Scientist: A glutamate sits among the greasy side chains of this site, and the starting binder meets it with a lysine. The target is a cyclic nucleotide-binding domain-containing protein from Alphaproteobacteria, and the design is a 76-residue minibinder.

Target sequence: MGGYYIVEEYISWEPNTVIYKFGDQSDYAYLLEKGAVEILSENGTKVGYVNAKEVFGEQSILLETPRTVTAVAIEKSSAVKIPKETLLKEFKESSILIRAILRSTYLRLTNLNTTITKDLKNFFDKYH

Starting binder: SIPEDEEKLEEELKEFVKVAAKGDSPENKKEMVKEAKKIKRRLKKLIKKVEGKNLYQYVLLLIFLKVIEVLIKELS

A model of the two together, with the target as the first chain:
């Protein structure tokens, strides 16, 4: 099957389509292939952008929480859908150090009161 | 090869965490950035090698690259 493209699960959005909203269940992450996505806080404040070849929607999946932001396509966009279970499986099969760094960073981004060096020191002391 | 880069990534991750455990001094944060930049370079090499071969590993590596970039920015 070397030169044959295996169809991944794809989705397209027209401009101004809400992809997911703060508080929604987290069923998919997305690898953006074309277009652009804007990330909004609960109150509608712009807090980020997603460019082509970037992943979004993964944070709430990896933390196993509802969506913490709203994602809106701001151009005609297309993405590969990444099922929650598949992403969690790949995460669980990765290095324990990758898992620790990812989890510590995402918890900090949601709660903002813990330094990354303290979290990594506690991890190192526990597993060293 | 992909297995070689994965092994080297693990070694570079161990060194980063070891440095991080030393604390928050400006000197240590500078060393953490140095180690994190090694990880960033390794991730970019792996990402190029796995693109088109293992979609979900590729996705996880992209996620991790994003996180490493956040760490470098915060520690700098």
């Amino acid at each position: 099957m070397g030169g044959y493209y295996i169809v991944e699960e794809y989705i397209s959005w027209e401009p101004n389509t809400v992809i997911y909203k703060f508080g929604d269940q987290s069923d998919y992450a997305y690898l953006l292939e074309k277009g652009a996505v804007e990330i909004l806080s609960e109150n509608g404040t712009k807090v980020g952008y997603v460019n082509a070849k970037e992943v979004f929607g993964e944070q709430s999946i990896l933390l196993e929480t509802p969506r913490t932001v709203t994602a809106v396509a701001i151009e005609k966009s297309s993405a590969v859908k990444i099922p929650k279970e598949t992403l969690l499986k790949e995460f669980k099969e990765s290095s324990i150090l990758i898992r620790a760094i990812l989890r510590s960073t995402y918890l900090r981004l949601t709660n903002l009161n813990t330094t990354i060096t303290k979290d990594l020191k506690n991890f190192f002391d526990k597993y060293h | 090869s992909i297995p070689e880069d994965e092994e080297k990534l693990e070694e570079e991750l161990k060194e980063f965490v070891k440095v991080a455990a030393k604390g928050d001094s400006p000197e240590n944060k500078k060393e953490m950035v140095k180690e994190a930049k090694k990880i960033k370079r390794r991730l970019k090499k792996l990402i190029k090698k796995v693109e088109g071969k293992n979609l979900y590993q590729y996705v996880l590596l992209l996620i991790f690259l994003k996180v490493i970039e956040v760490l470098i920015k915060e520690l700098s």

Colleague: That pair is target Glu58 and binder Lys66, on the binder's third helix. All the structures and outcomes here are computed from models of the interface, not measured. Each trial mutates the baseline, the best design so far, and its mutations carry forward only if it ranks higher.

Scientist: Take I63W+F64L, on that third helix. Ile63 touches target Val55, Glu58 and Tyr106, and Phe64 touches Ile98, Ile101 and Leu102.

Colleague: It comes out far behind, and the prediction cannot place the binder reliably. Tryptophan may be too bulky here, though either mutation could be responsible.

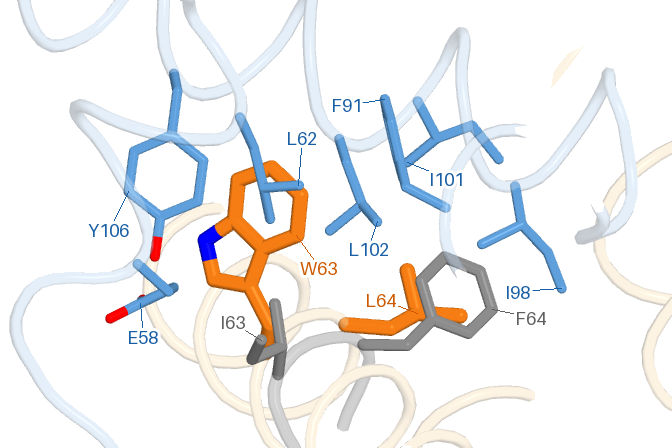
I63W+F64L near target Glu58, Leu102 and Tyr106, with old side chains gray, new ones orange and target residues blue. In every panel, a dashed line is a polar contact in that particular model; some don't hold up in repeat predictions, and the text doesn't count them.

Scientist: What about Q57K+F64V? Gln57 only grazes target Glu90, and Phe64 has those same hydrophobic partners.

Colleague: This ranks higher and becomes the baseline. Lys57 still only grazes Glu90. Val64 keeps Leu102, which binder Ile63 now reaches too, so removing the ring may let the helix settle.

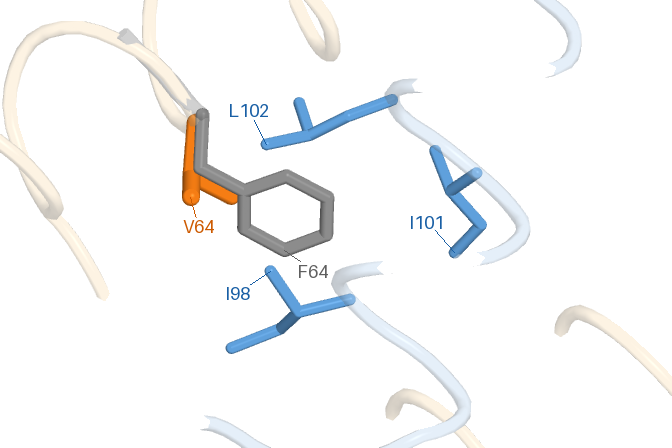
F64V beside target Ile98, Ile101 and Leu102.

Scientist: And Y56H+L60M+V67I? Tyr56 covers target Ile6, Ile82, Thr86 and Glu90, Leu60 meets Glu90, and Val67 meets Leu102, Thr105 and Tyr106.

Colleague: They rank about level. His56 keeps only Thr86, Met60 adds Phe91, and Ile67 retains valine's partners. Losses and gains may cancel.

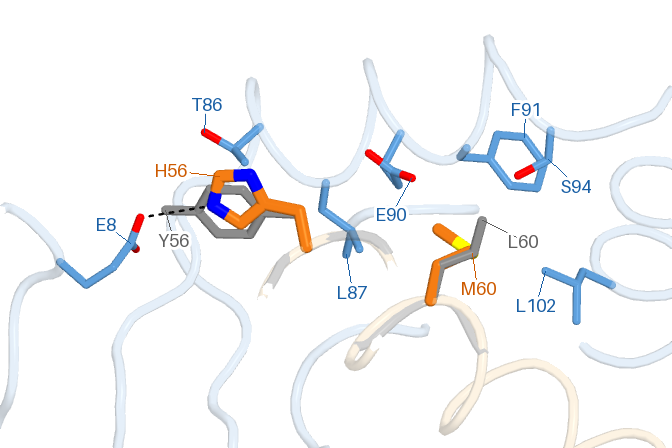
Y56H+L60M near target Thr86, Glu90 and Phe91.

Scientist: Then L13A+L55F+Y56F? Leu13, on the first helix, rests against target Leu97 and Ile98. Leu55 touches Glu8, and Tyr56 sits as before.

Colleague: They are predicted to diminish binding. Both phenylalanines reach target Val7, and Phe55 also finds Leu31 and Val80, but Ala13 hardly reaches its partners. That lost hydrophobic cover may outweigh the gains.

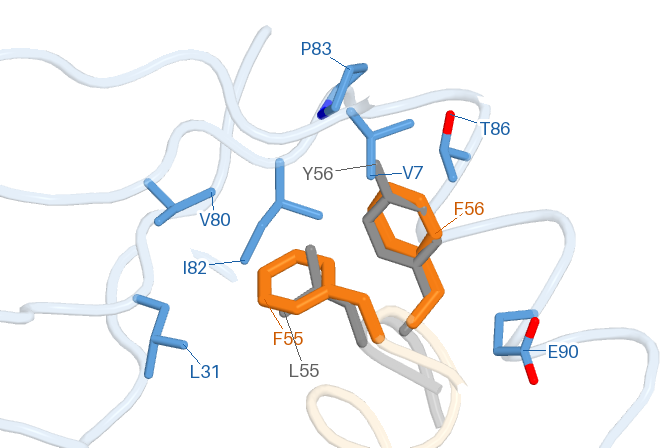
Y56F+L55F near target Val7, Leu31, Val80 and Ile82.

Scientist: How about E6K+V70I? Glu6 has no stable contact, and Val70 skims target Thr105.

Colleague: The pair comes out ahead in the prediction and joins the baseline. Lys6 stays unengaged and Ile70 only skims Thr105 and Leu109. Any benefit may be indirect, since binder Lys57 now forms a salt bridge with Glu90 and Ile63 reaches target Leu87.

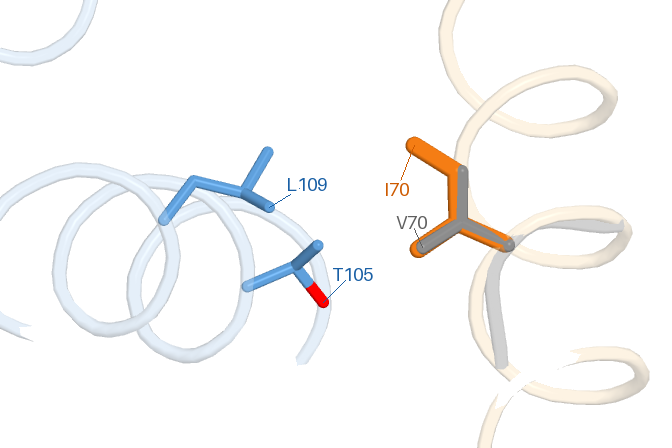
V70I beside target Thr105 and Leu109.

Scientist: What of E10F+V59L? Glu10 hydrogen-bonds to target Ser95, and Val59 nestles against Val55 and Ile82.

Colleague: That ranks far lower. Phe10 lies against Ser95 and Leu97 but cannot make the hydrogen bond. Leu59 trades Val55 for Leu31, which binder Tyr58 loses, suggesting crowding. Either could be costly.

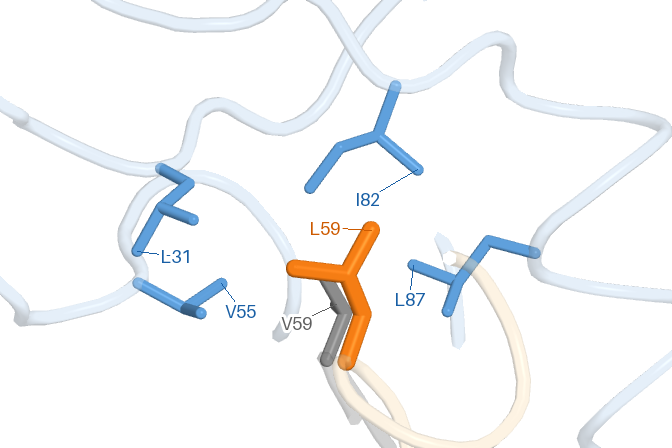
V59L near target Leu31, Val55 and Ile82.

Scientist: And E10D+L55V? Glu10 has that bond, and Leu55 touches target Ile6 and Glu8.

Colleague: The prediction puts it behind. Asp10 keeps the charge but loses the Ser95 bond, and Val55 holds only Glu8. Both side chains seem to lack reach.

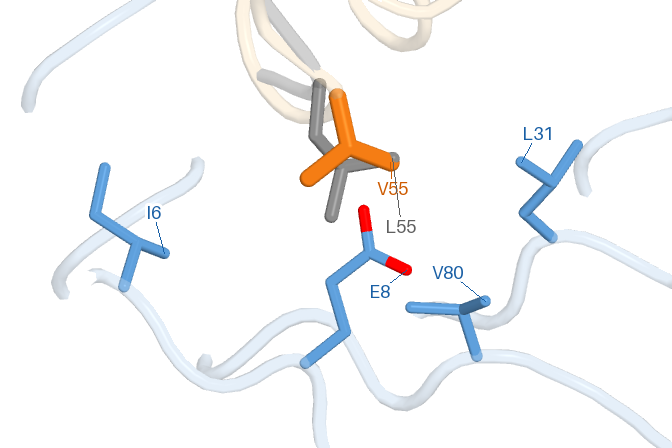
L55V beside target Ile6 and Glu8.

Scientist: Consider Y56Q+L71M. Tyr56 lies on target Ile82, Thr86 and Glu90, and Leu71 on Ile116.

Colleague: The ranking hardly moves. Gln56 gives up Ile82, while Met71 adds Ile101, perhaps an even trade.

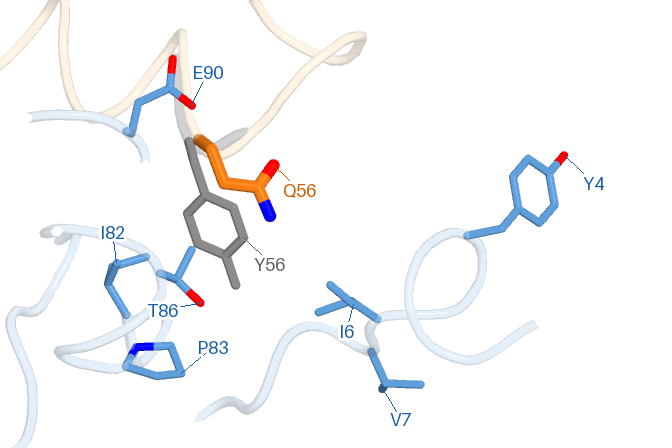
Y56Q near target Ile82, Thr86 and Glu90.

Scientist: What about K57L+L71I? Lys57 pairs with target Glu90, and Leu71 touches Ile116.

Colleague: It ties with the baseline. Ile71 keeps Ile116, and Leu57 loses the salt bridge, so that charge pair appears dispensable.

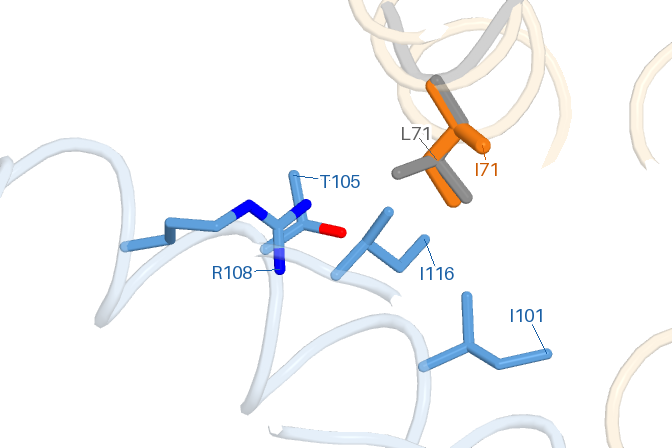
L71I near target Ile101 and Ile116.

Scientist: And D24L+L60S? Asp24, in a loop, touches target Thr117. Leu60 now only brushes Glu90, Ser94 and Leu102.

Colleague: This one ranks lower. Leu24 keeps Thr117 and Ser60 meets Phe91, but binder Ile63 loses Leu102. A small polar serine probably fills this largely hydrophobic spot poorly.

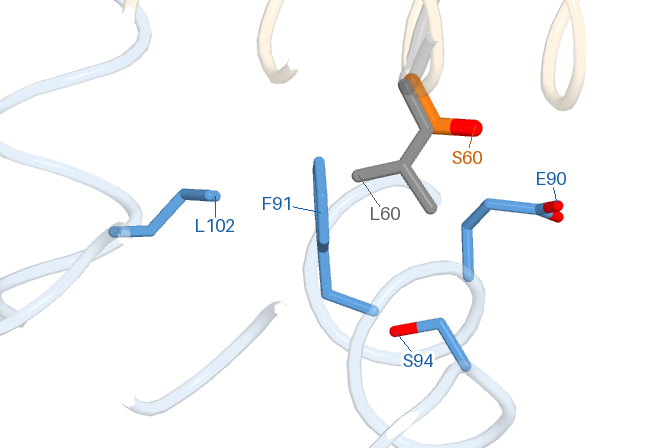
L60S near target Glu90, Phe91, Ser94 and Leu102.

Scientist: How does L13A+K57I fare? Leu13 covers target Leu97 and Ile98, and Lys57 bridges to Glu90.

Colleague: It is predicted to diminish binding sharply. Both new residues make only glancing contact. Since leucine at 57 is tolerated, I suspect the gap left by alanine, although isoleucine's branching could also strain the helix.

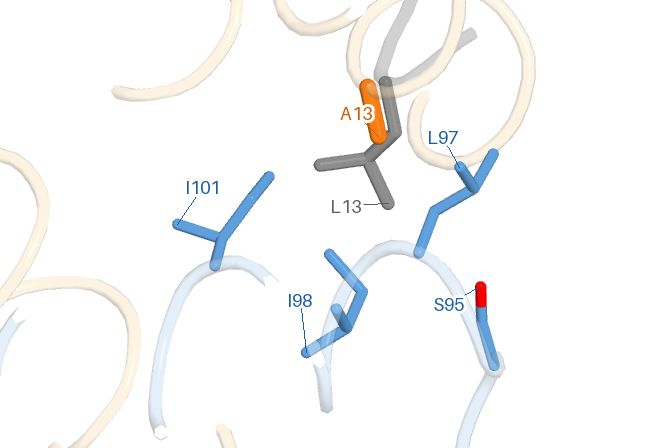
L13A near target Leu97, Ile98 and Ile101.

Scientist: Then K57R+L71I, with the old residues facing target Glu90 and Ile116 as before?

Colleague: It comes out even. Arg57 preserves the salt bridge and Ile71 stays on Ile116, so the chemistry changes little.

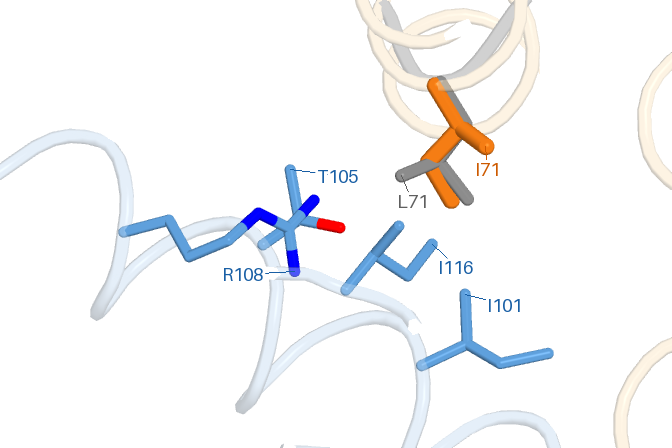
L71I near target Ile101, Arg108 and Ile116.

Scientist: What about F16V+A20Y, on the first helix? Both old residues touch target Leu120.

Colleague: They come out behind in the prediction. Tyr20 hydrogen-bonds to the target backbone at Thr117 and Lys121, but Val16 scarcely reaches Leu120, and binder Val17 and Ala21 lose contacts. The relocated bulk may push the helix away.

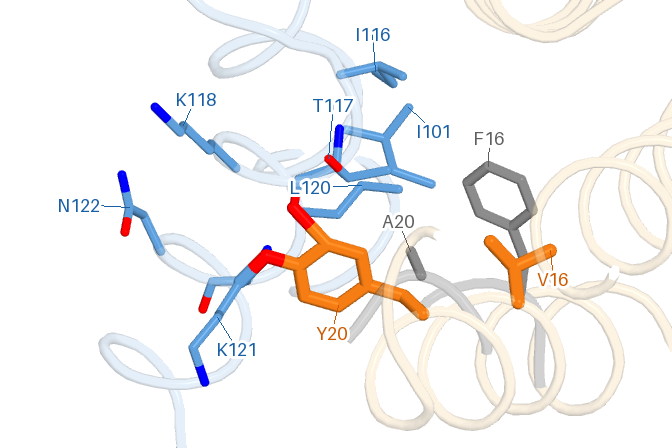
A20Y+F16V near target Thr117, Leu120 and Lys121.

Scientist: And Y56L+L71M? Tyr56 touches target Ile82, Thr86 and Glu90, and Leu71 touches Ile116.

Colleague: Neither higher nor lower. Leu56 swaps Ile82 for Ile6, and Met71 again adds Ile101. Both positions seem accommodating.

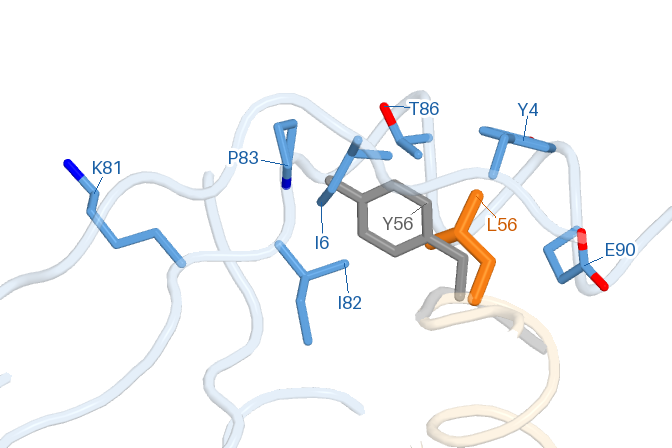
Y56L near target Ile6, Ile82, Thr86 and Glu90.

Scientist: Take E10D+G23M+L62I. Glu10 bonds to target Ser95, Gly23 in the loop grazes Thr117, and Leu62 rests on Val55.

Colleague: The combination ranks lower. Ile62 keeps Val55, Met23 finds no lasting partner, and Asp10 again misses the hydrogen bond. That recurring loss is a plausible cause, though replacing glycine may also disturb the loop.

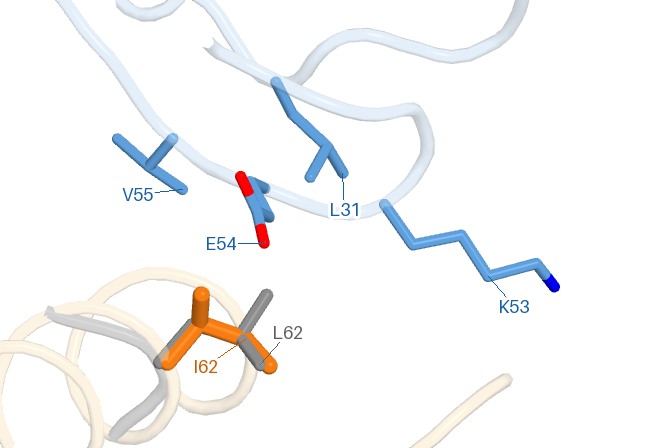
L62I near target Leu31 and Val55.

Scientist: What of N28I+L60F+L75N? Asn28, on the second helix, has no stable contact. Leu60 brushes target Glu90, Ser94 and Leu102, and Leu75 skims Ile116.

Colleague: They are predicted to boost binding and enter the baseline. Phe60 fits against Glu90, Phe91, Ser94, Ile98 and Leu102, although the binder's first helix loses Leu120. Ile28 and Asn75 have no steady partners, so the ring filling this hollow is the likeliest reason, but it isn't tested alone.

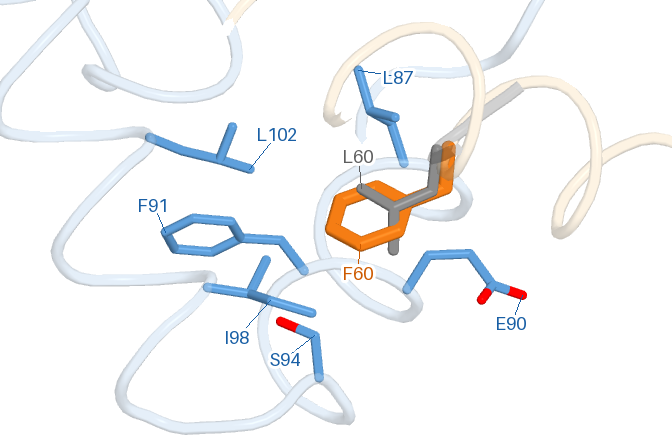
L60F among target Glu90, Phe91, Ser94, Ile98 and Leu102.

Scientist: And F60M+I63T? Phe60 sits in that hollow, and Ile63 touches target Val55, Glu58, Leu87 and Tyr106.

Colleague: The design falls behind in the prediction. Met60 loses Ile98 and Leu102, and Thr63 touches just Glu58 and Phe91. Both probably leave hydrophobic surface less well covered.

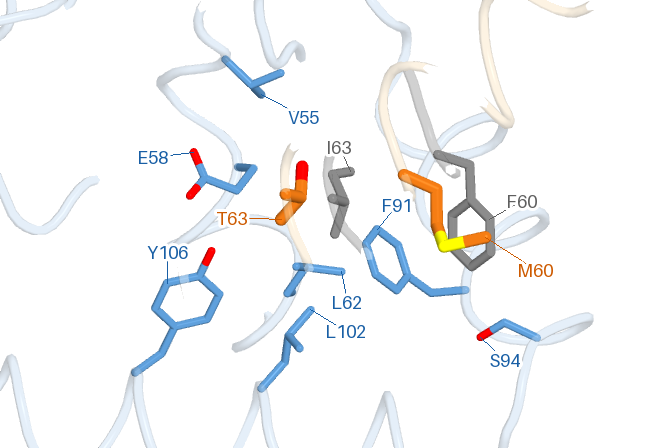
I63T+F60M near target Val55, Phe91, Leu102 and Tyr106.

Scientist: How about D24E+Y56I? Asp24 now has no regular partner, and Tyr56 touches target Ile6, Ile82, Pro83 and Thr86.

Colleague: The rank is essentially unchanged. Glu24 stays unengaged, and Ile56 exchanges Ile82 and Pro83 for Leu87 and Glu90, apparently an equivalent fit.

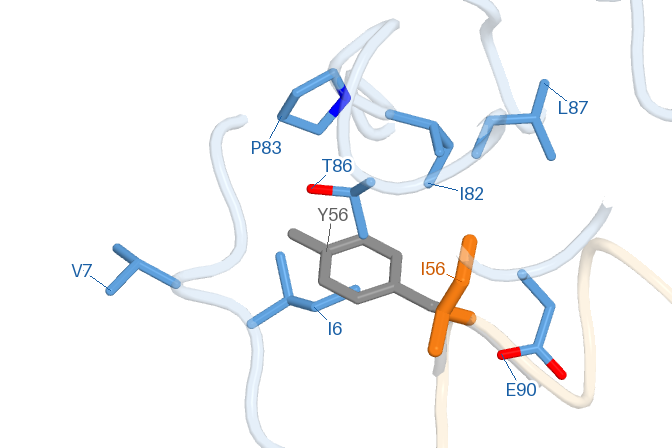
Y56I near target Ile6, Thr86, Leu87 and Glu90.

Scientist: And I63L+K66F? Ile63 has the same partners, while Lys66 pairs with target Glu58 and hydrogen-bonds to the backbone of Val55.

Colleague: It ranks far lower, with no trustworthy model of the complex. Phenylalanine can make neither of lysine's polar interactions, a likely cause, though leucine's different shape may contribute.

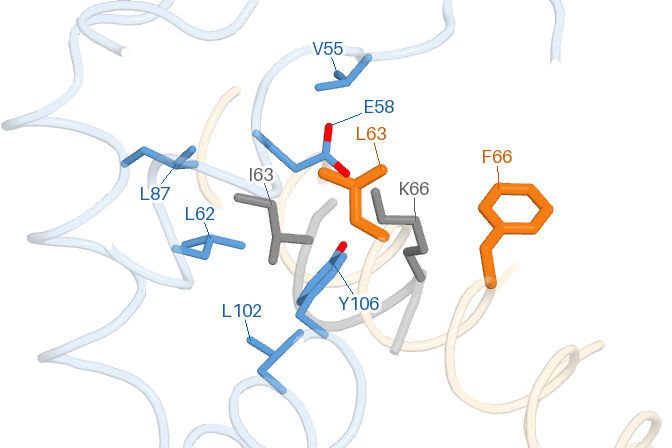
I63L+K66F near target Val55, Glu58 and Tyr106.

Scientist: Which design is best overall?

Colleague: The one carrying Q57K+F64V, E6K+V70I and N28I+L60F+L75N. It ranks far higher than the start, and its interface is confidently predicted.

Final binder: SIPEDKEKLEEELKEFVKVAAKGDSPEIKKEMVKEAKKIKRRLKKLIKKVEGKNLYKYVFLLIVLKVIEILIKENS

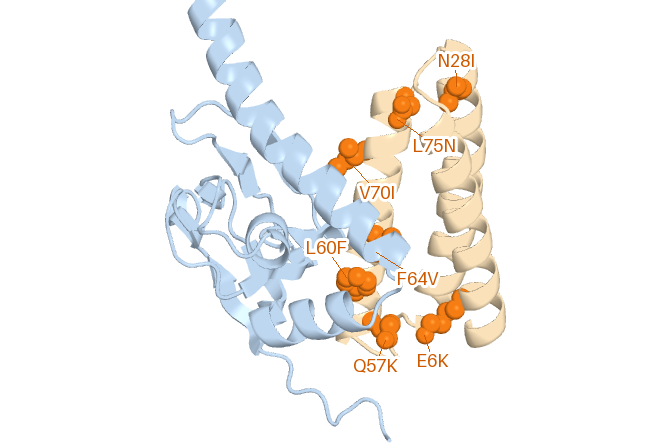
The final complex, with the target pale blue, the binder pale orange and side chains that differ from the start as orange spheres.

Scientist: So what does this target want?

Colleague: With the caution that the mutations come in groups, the predictions favor a closely fitted hydrophobic face on the binder's third helix. That means an aromatic ring at 60 against target Phe91, Ile98 and Leu102, a compact valine at 64, valine at 59 against Val55 and Ile82, and isoleucine at 63 between Val55 and Tyr106. Valine or isoleucine at 67 covers Leu102, Thr105 and Tyr106. On the first helix, they favor leucine at 13 over target Leu97 and Ile98.

The favored designs also keep binder Lys66 paired with target Glu58, and Glu10 reaching Ser95. Binder Glu74 pairs with Arg108 but is never varied, while positions 56, 57 and 71 accept several side chains. The predictions argue against shrinking 13, putting serine at 60, adding bulk at 59 or 63, or giving up the polar contacts at 10 and 66.